Side-chain replacements in an antibody Fv modelled against bacterial ribosomal protein bS20

The site on bS20, a protein of the small ribosomal subunit, was a helical surface crowded with arginine and lysine. A binder had to accommodate this dense positive charge while finding something to pack against among long, flexible side chains. All structures and outcomes were computed, and none was tested experimentally.

Target sequence: MANTFSALKRARQAKTRTMFNQRRKSRLRHAIRKLRRLLESKDIEGAKALLPQTFSIIDRAAKWGIIKKNTAARYKSRLTHRLNALSSKAA

Starting Fv: VH: QVQLVQSGAEVKKPGASVKVSCKASGYTFTDYEMHWVRQAPGQRLEWMGDIFPEKGLTGYNQKFKGRVTITRDTSASTAYMELSSLRSEDTAVYYCARFEGGAFDSWGQGTLVTVSS VL: DIVMTQSPLSLPVTPGEPASISCRSRQSLVDDDDENDLAWYLQKPGQSPQLLIYKASNRASGVPDRFSGSGSGTDFTLKISRVEAEDVGVYYCFQSEDDPFTFGGGTKLEIK

The predicted pose of the binder on its target:
């Protein structure tokens, strides 16, 4: 018969880890939405200023395994391309 | 304990403006988007717009065509929604809601705004 | 705007029986992180909406396990395994994949 105390401990630990990962993913989503909002409003100066912080959040999410490395690269590539396109048109 | 407390009910005439407040507590106000959603009687919920409270960056549902203005006071942990040029069809309950993880996980109690001639 | 269509509009249910609510989006709700940006809310009579399910299938804190969400892309389902009297109200699906955020038309669950 399985040890019910060990099973309860494992379930509690898994729930706690899930909560931390969900909050980290929410921070990531919030950061990307903020930068996308600046890009949609064509705020080149604001977007440039926020880009390093946003990329740091994306890179940490990939390091923690919250997202895959390919997903992180895709986020950064798409955000950079949009910013470069806006900067070229403004020039 | 996350809590969103809204200002009280309002009765307005067509053409007037209304400003609804939403005071947040139990979390770091500047870390989360605040959104505004309304519900006319018997109708579905309708997203109005949002604010990123740290810098005051906003976004709006185009349906309101510049009639809505969302602001905040970070020292008071309070968001505001102002709707101008009111029409009778703006009669609705107006909610503030915190956005977390792709959903609204906390809602204010709602503010009834009645627009009548 | 992503149109969200719910069915049925009205759902009378006998207590203890299951219920199923469908939500269909005109566009895929899969985001760049391969998650479905679909949530379910319950609005009980006279109350603010409350979150039941986020990201299509995750129960919000404090939501009983008789509620479950499933689906992907454009087709989503909320199931209640055994309906209880406190489950009455209007159920809304909601998408946060693209601005403007949009809600379904609602499904009114009633005890018959």
């Amino acid at each position: 018969m399985a040890n019910t105390f060990s099973a309860l401990k494992r379930a509690r630990q898994a729930k706690t880890r899930t909560m931390f990962n969900q909050r980290r993913k929410s921070r990531l989503r919030h950061a990307i939405r903020k930068l996308r909002r600046l890009l949609e409003s064509k705020d080149i100066e604001g977007a440039k200023a926020l880009l390093p912080q946003t990329f740091s959040i994306i890179d940490r999410a990939a390091k923690w395994g919250i997202i895959k490395k390919n997903t992180a690269a895709r986020y950064k590539s798409r955000l950079t391309h949009r910013l470069n396109a806006l900067s070229s048109k403004a020039a | 304990q996350v809590q969103l407390v809204q200002s009280g009910a309002e009765v307005k005439k067509p053409g007037a403006s209304v400003k609804v407040s939403c005071k947040a507590s139990g979390y770091t106000f500047t870390d989360y988007e605040m959104h505004w959603v309304r519900q006319a009687p018997g109708q579905r919920l309708e997203w109005m717009g949002d604010i990123f409270p740290e810098k005051g960056l906003t976004g709006y549902n185009q349906k309101f065509k510049g009639r809505v203005t969302i602001t905040r006071d970070t020292s008071a942990s309070t968001a505001y929604m102002e709707l101008s040029s009111l029409r009778s069809e703006d009669t609705a309950v107006y909610y503030c809601a915190r956005f977390e993880g792709g959903a609204f996980d906390s809602w204010g109690q709602g503010t009834l705004v009645t627009v009548s001639s | 705007d992503i149109v969200m269509t719910q069915s049925p509009l009205s759902l009378p249910v006998t207590p203890g029986e299951p219920a199923s609510i469908s939500c269909r989006s005109r566009q895929s709700l899969v985001d760049d992180d391969d998650e479905n940006d679909l949530a379910w809310y319950l609005q009980k009579p006279g109350q603010s909406p409350q979150l039941l399910i986020y990201k299509a299938s995750n129960r919000a804190s404090g939501v009983p396990d008789r509620f479950s969400g499933s689906g992907s892309g454009t087709d989503f389902t909320l199931k209640i395994s055994r309906v209880e009297a406190e489950d009455v109200g209007v159920y809304y699906c909601f998408q946060s994949e693209d601005d403007p955020f949009t809600f379904g038309g609602g499904t009114k669950l009633e005890i018959k």

Numbering is sequential along each chain, and residues without a heavy-chain or light-chain label belong to the target. Each variant was built on, and compared with, the baseline, meaning the best design up to that point.

1. Light-chain D37V + F101M replaced an aspartate salt-bridged to Arg29 and a phenylalanine resting against Arg33. The model expected binding to fall. Light-chain Val37 found no stable partner and Met101 only grazed Arg33, so weaker engagement of either arginine could have been responsible.

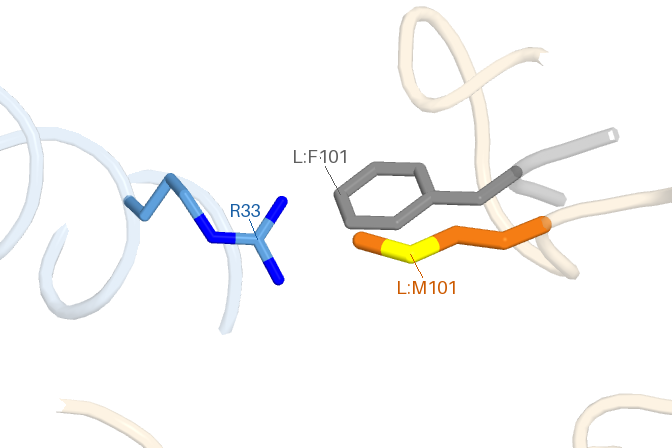
Light-chain F101M beside target Arg33, with the old side chain gray, the new one orange and the target blue. Each close-up shows one of several predicted models, with close polar atoms joined by dashes; the description keeps to bonds found in a majority of the models.

2. Heavy-chain E100Y + light-chain Y54D changed a CDR-H3 glutamate hydrogen-bonded to Ser26 and a framework tyrosine that packed and hydrogen-bonded with Gln22. The variant was predicted to engage the target more strongly and became the baseline. Heavy-chain Tyr100 lay along Gln22, Arg23 and Ser26 and hydrogen-bonded to the Arg23 backbone. Light-chain Asp54 made no lasting contact, although it replaced the lost negative charge. The ring's broader coverage of the helix was a plausible source of the gain.

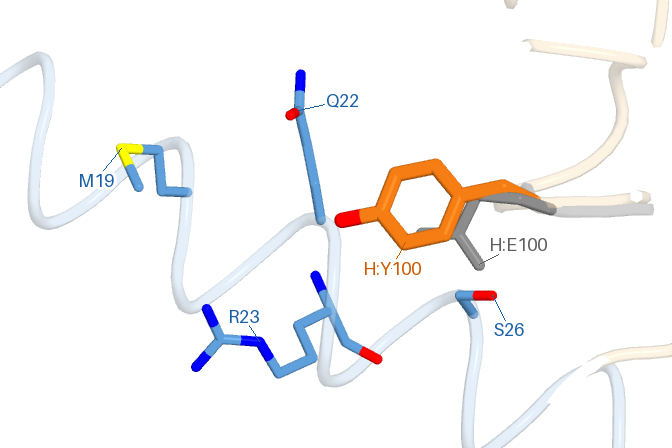
Heavy-chain E100Y with target Met19, Gln22, Arg23 and Ser26.

3. Heavy-chain D31S + light-chain D54Y replaced two aspartates, the first skimming His30 and the second without a steady partner. This was a weaker binder in the model. Heavy-chain Ser31 remained marginal, and light-chain Tyr54 recovered its Gln22 contacts. The contacts did not explain the decline, which may have reflected weaker long-range attraction to the basic target.

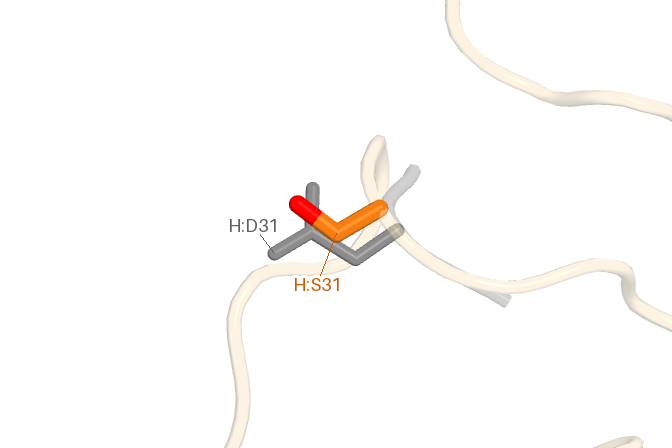
Heavy-chain D31S, with no target residue near enough to be drawn.

4. Heavy-chain G101D + light-chain D54Y altered a glycine whose backbone hydrogen-bonded to Ser26, along with the same unpartnered aspartate. The pair was judged neutral for predicted binding and was not kept. Heavy-chain Asp101 retained the backbone bond and packed against Lys25, while light-chain Tyr54 again met Gln22. Net charge was conserved here, unlike in variant 3, although light-chain Lys55 came close to the like-charged Lys25.

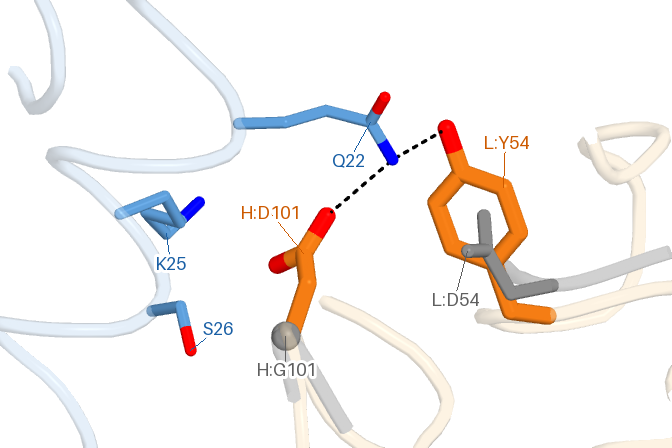
Heavy-chain G101D + light-chain D54Y with target Gln22, Lys25 and Ser26.

5. Heavy-chain Y32Q + D50E changed a tyrosine that by then only brushed Ser26 and His30, and a CDR-H2 aspartate bridging Arg33 and Arg37. Computed association was favored over the baseline, and both replacements were carried forward. Heavy-chain Gln32 stayed peripheral and Glu50 kept both salt bridges, while light-chain Glu35 gained one to Arg29. The longer acid may have reached the arginines more comfortably, but the contacts gave no clear explanation.

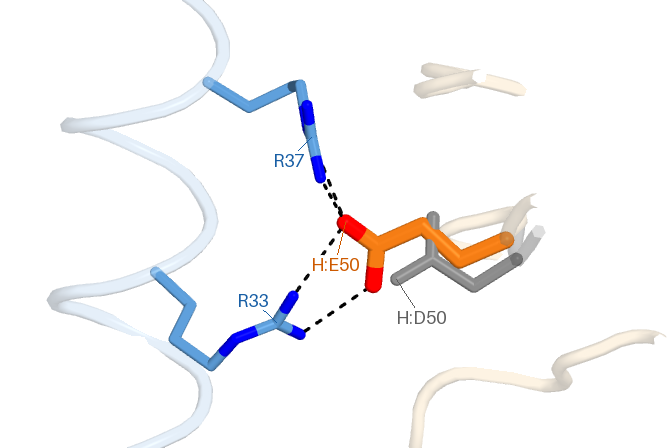
Heavy-chain D50E with target Arg33 and Arg37.

6. Heavy-chain G59R + G102F put large side chains on glycines lying at the fringes of Arg37 and Arg29, respectively. The replacements loosened predicted binding. Heavy-chain Arg59 formed a salt bridge with Glu40 but pressed against the like-charged Arg37, and Phe102 packed on Lys25 and Arg29. Heavy-chain Leu57 and Phe99 lost their packing on Arg37 and Arg29, suggesting that the added bulk displaced useful contacts.

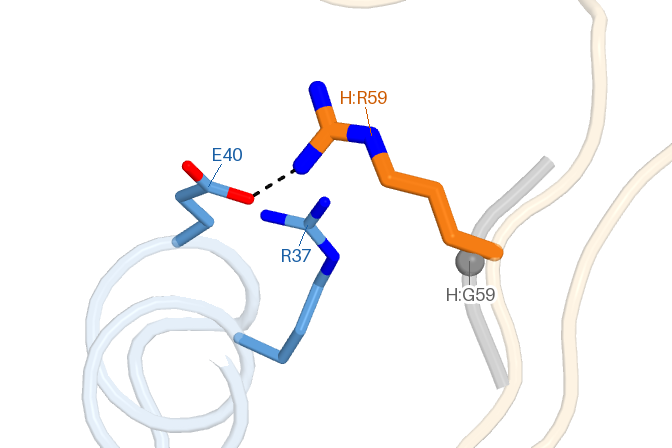
Heavy-chain G59R with target Arg37 and Glu40.

7. Heavy-chain E50D + Y100V shortened the acid bridging Arg33 and Arg37 and removed the ring covering Gln22, Arg23 and Ser26. The model expected binding to fall steeply. Heavy-chain Asp50 preserved both bridges, whereas Val100 scarcely reached Ser26. Lost aromatic packing was the likelier cause, although reversing a replacement from variant 5 may have contributed.

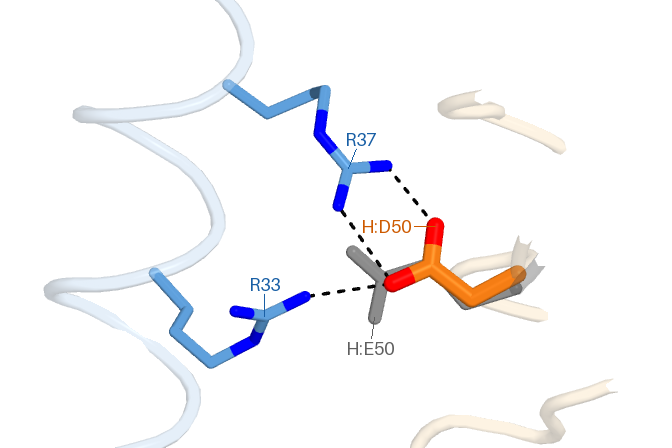
Heavy-chain E50D with target Arg33 and Arg37.

8. Heavy-chain Q32L + F52Q replaced a glutamine at the edge of Ser26 and His30 and a CDR-H2 phenylalanine seated among His30, Arg33, Lys34 and Arg37. The variant was predicted to engage the target far less strongly. The Fv shifted, bringing heavy-chain Leu32 against Met19 and Gln22 and leaving Gln52 with only glancing contacts. Salt bridges from heavy-chain Glu33 to Arg33 and from heavy-chain Glu50 to Arg37 disappeared. The ring had probably helped hold the Fv in register on the helix.

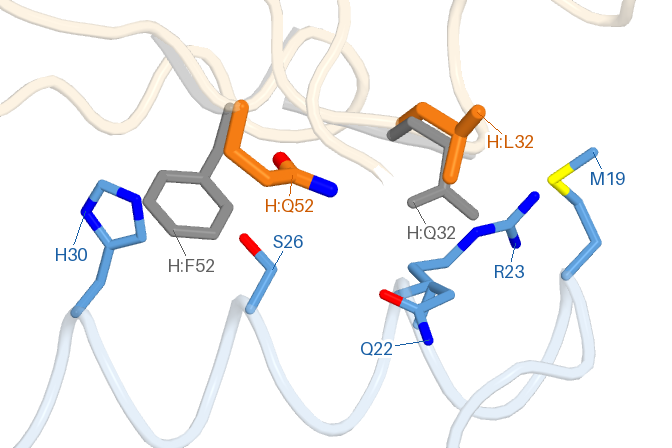
Heavy-chain Q32L + F52Q with target Met19, Gln22, Arg23, Ser26 and His30, the old binder superposed on the new pose.

9. Heavy-chain F99Y + light-chain D37Y changed two partners of Arg29, a packing phenylalanine and a salt-bridging aspartate. This was a stronger binder in the model and became the baseline. Heavy-chain Tyr99 hydrogen-bonded to Arg29 and packed on Arg33, while light-chain Tyr37 took up the packing on Arg29. Light-chain Asp31 gained a bridge to Arg36, and light-chain Asp33 moved onto Tyr75. Tyrosine probably suited these arginines because it offers both a flat face and a hydroxyl, though neither replacement was tried alone.

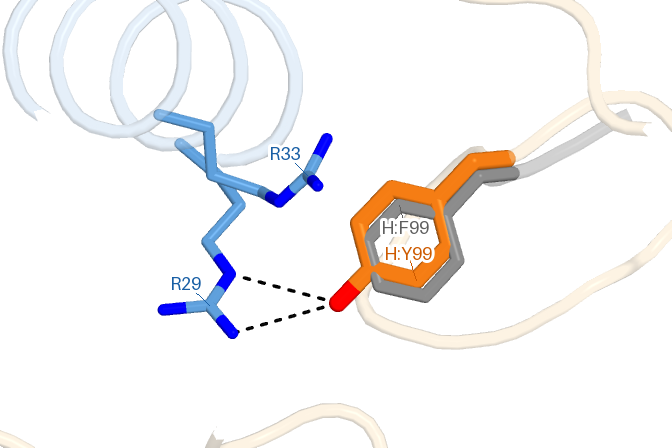
Heavy-chain F99Y with target Arg29 and Arg33.

10. Heavy-chain Y99K + light-chain D34N replaced the tyrosine engaging Arg29 and Arg33 and a CDR-L1 aspartate paired with Arg74. The pair was judged a loss for predicted binding. Heavy-chain Lys99 placed positive charge beside Arg29, and light-chain Asn34 barely reached Arg74. Both changes made the binder more positive, which presumably outweighed the salt bridges gained elsewhere.

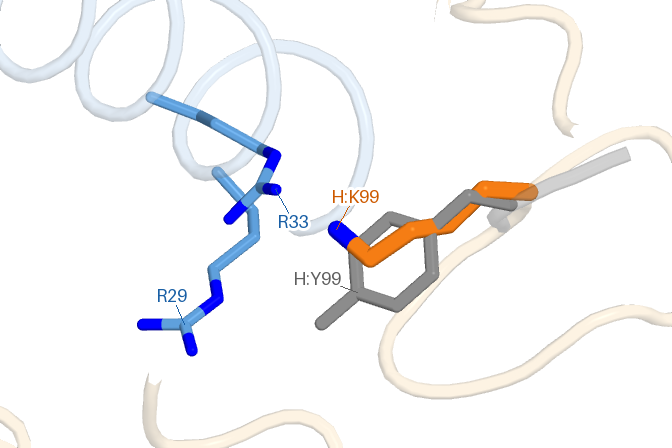
Heavy-chain Y99K with target Arg29 and Arg33.

11. Light-chain S96G + F101I altered a CDR-L3 serine whose backbone hydrogen-bonded to Arg29 and the phenylalanine against Arg33. Computed association was on par with the baseline, which was retained. Light-chain Gly96 kept the bond, which needed no side chain, but Ile101 had no steady contact. The ring appeared dispensable here, perhaps because heavy-chain Tyr99 also covered Arg33.

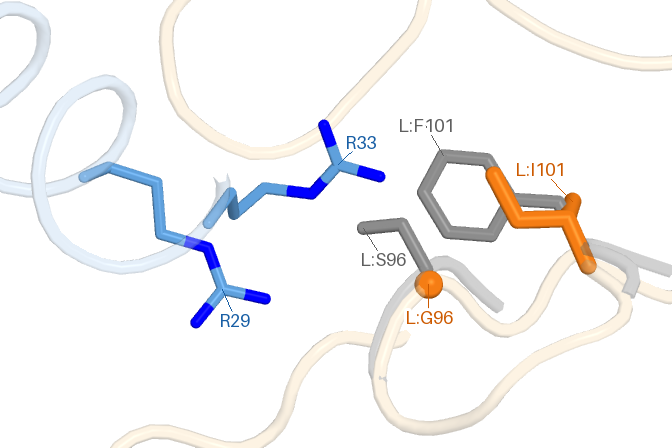
Light-chain S96G + F101I with target Arg29 and Arg33.

12. Light-chain D33I + Y37P replaced an aspartate that hydrogen-bonded and packed with Tyr75 and the tyrosine lying on Arg29. The replacements loosened predicted binding. Light-chain Ile33 nestled among Lys25, Leu28, Arg29 and Ile67, but Pro37 held no contact, and heavy-chain Tyr99 lost both arginines. The new hydrophobic packing apparently failed to offset disruption around Arg29, possibly caused by proline reshaping CDR-L1.

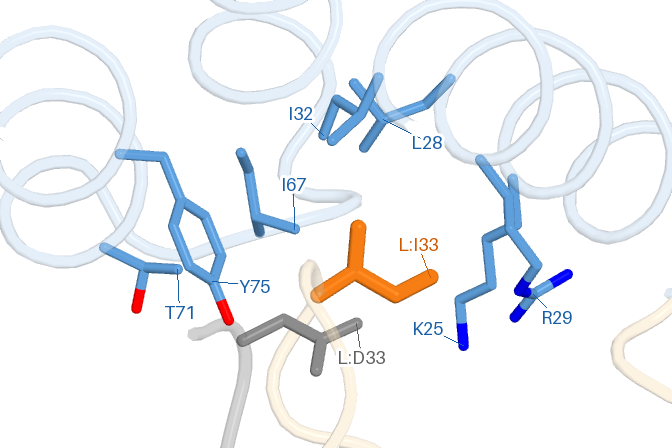
Light-chain D33I with target Lys25, Leu28, Arg29, Ile32, Ile67, Thr71 and Tyr75.

13. Heavy-chain E33R + light-chain F101I changed a CDR-H1 glutamate bonded to His30 and Arg33, and the phenylalanine also touching Arg33. The model expected binding to fall sharply and could not place the Fv reliably. Because light-chain F101I had been tolerated in variant 11, charge reversal opposite Arg33 was the probable cause.

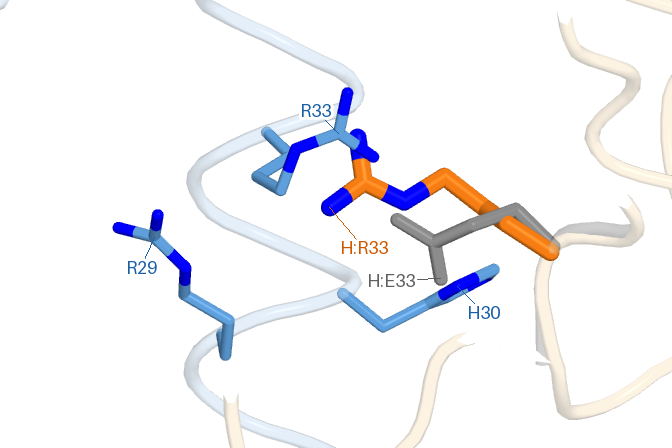
Heavy-chain E33R with target Arg29, His30 and Arg33, the variant superposed on the earlier design's pose.

14. Heavy-chain Y99V + light-chain Y37P removed both tyrosines around Arg29, the first of which also packed on Arg33. The variant was predicted to engage the target far less strongly. Neither new residue maintained a contact, and the light-chain links to Tyr75 and from Asp31 to Arg36 were lost. The drop exceeded that of variant 12, which shared the proline, consistent with a contribution from the heavy-chain ring.

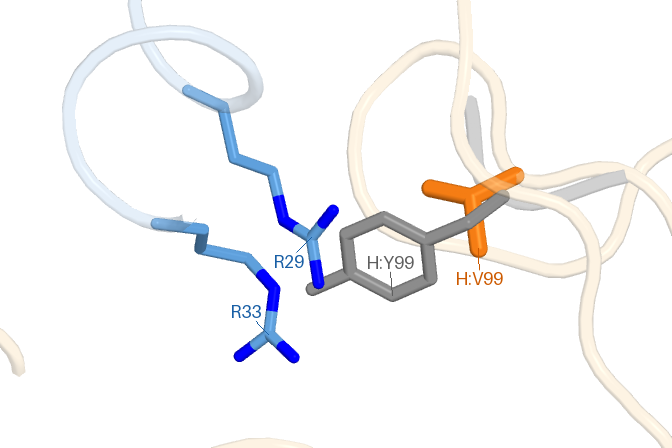
Heavy-chain Y99V with target Arg29 and Arg33.

15. Heavy-chain D31N + E50K replaced an aspartate skimming Arg27 and His30 and the glutamate bridging Arg33 and Arg37. This was a far weaker binder in the model, and no dependable docking arrangement emerged. A lysine facing two arginines was the likely main cause, with neutralization of the peripheral acid perhaps adding to it.

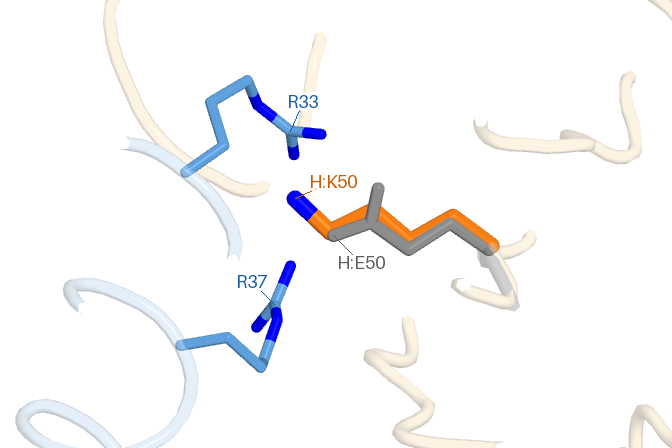
Heavy-chain E50K with target Arg33 and Arg37, the variant superposed on the earlier design's pose.

16. Heavy-chain Q32N + H35E changed a glutamine lightly touching Ser26, Arg27 and His30 and a histidine just within reach of Arg33. The pair was judged neutral for predicted binding and was not adopted. Both new side chains stayed marginal, and heavy-chain Glu35 formed no salt bridge, suggesting that extra negative charge did not help at every position.

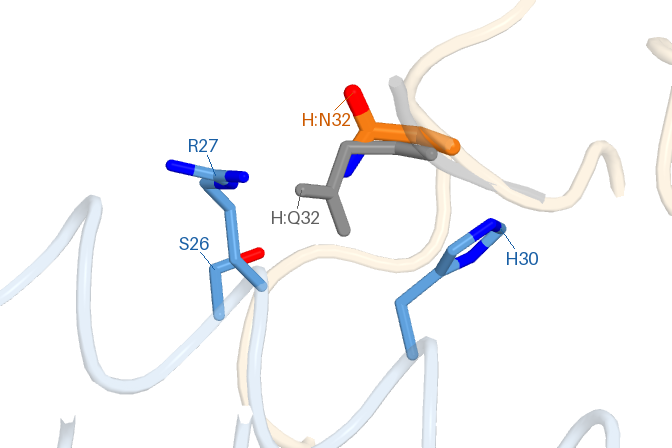
Heavy-chain Q32N with target Ser26, Arg27 and His30.

17. Heavy-chain F52L + light-chain Y37R replaced the ring among His30, Arg33, Lys34 and Arg37 and the ring on Arg29. Computed association was strongly disfavored relative to the baseline. The Fv shifted, heavy-chain Leu52 made only faint contacts, and light-chain Arg37 ended up near the like-charged Lys25. Heavy-chain salt bridges to Arg33 and Lys34 were lost. The resemblance to variant 8 suggested that leucine, like glutamine, could not stand in for the ring, although repulsion may have added to the loss.

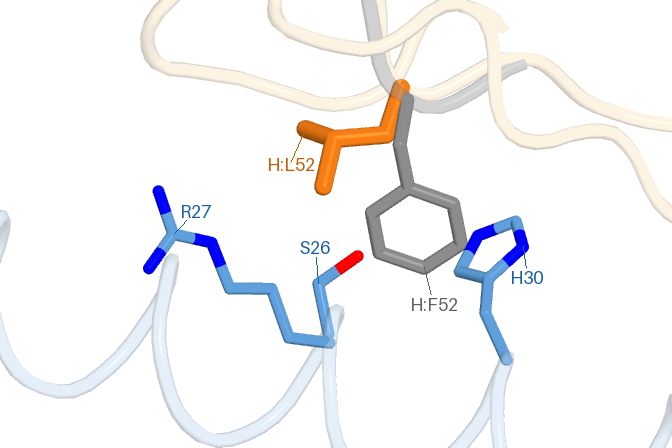
Heavy-chain F52L with target Ser26, Arg27 and His30, the old binder superposed on the new pose.

The best design overall was variant 9, carrying heavy-chain Y32Q + D50E + F99Y + E100Y and light-chain D37Y + Y54D. Its interface was modelled with confidence, and its predicted binding was far better than that of the starting Fv.

Final Fv: VH: QVQLVQSGAEVKKPGASVKVSCKASGYTFTDQEMHWVRQAPGQRLEWMGEIFPEKGLTGYNQKFKGRVTITRDTSASTAYMELSSLRSEDTAVYYCARYYGGAFDSWGQGTLVTVSS VL: DIVMTQSPLSLPVTPGEPASISCRSRQSLVDDDDENYLAWYLQKPGQSPQLLIDKASNRASGVPDRFSGSGSGTDFTLKISRVEAEDVGVYYCFQSEDDPFTFGGGTKLEIK

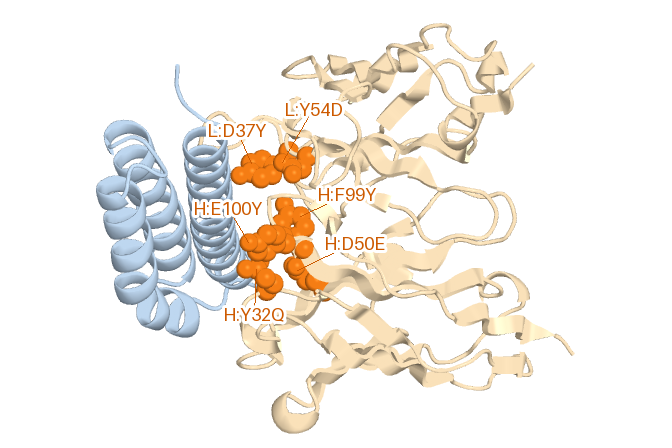
The final complex, with the target pale blue, the binder pale orange and side chains that differ from the start shown as orange spheres.

For this target, the predictions favored aromatic rings set among acids. The rings were heavy-chain Phe52 against His30, Arg33, Lys34 and Arg37, heavy-chain Tyr100 along Gln22, Arg23 and Ser26, and heavy-chain Tyr99 with light-chain Tyr37 around Arg29. The central acids were heavy-chain Glu33 and Glu50, facing Arg33 and, for the latter, Arg37. Around them, heavy-chain Glu54 paired with Lys34, and light-chain aspartates 31 to 34 engaged Arg29, Arg36, Arg74, Tyr75 and Arg78. Heavy-chain positions 32 and 35 and light-chain positions 96 and 101 tolerated some changes.

The predictions disfavored positive charge facing the basic helix, especially at heavy-chain positions 33 and 50, as well as non-aromatic substitutes for the four rings, proline at light-chain position 37 and added bulk at heavy-chain glycines 59 and 102. Because every replacement was made as part of a pair, these preferences for individual positions remained inferences.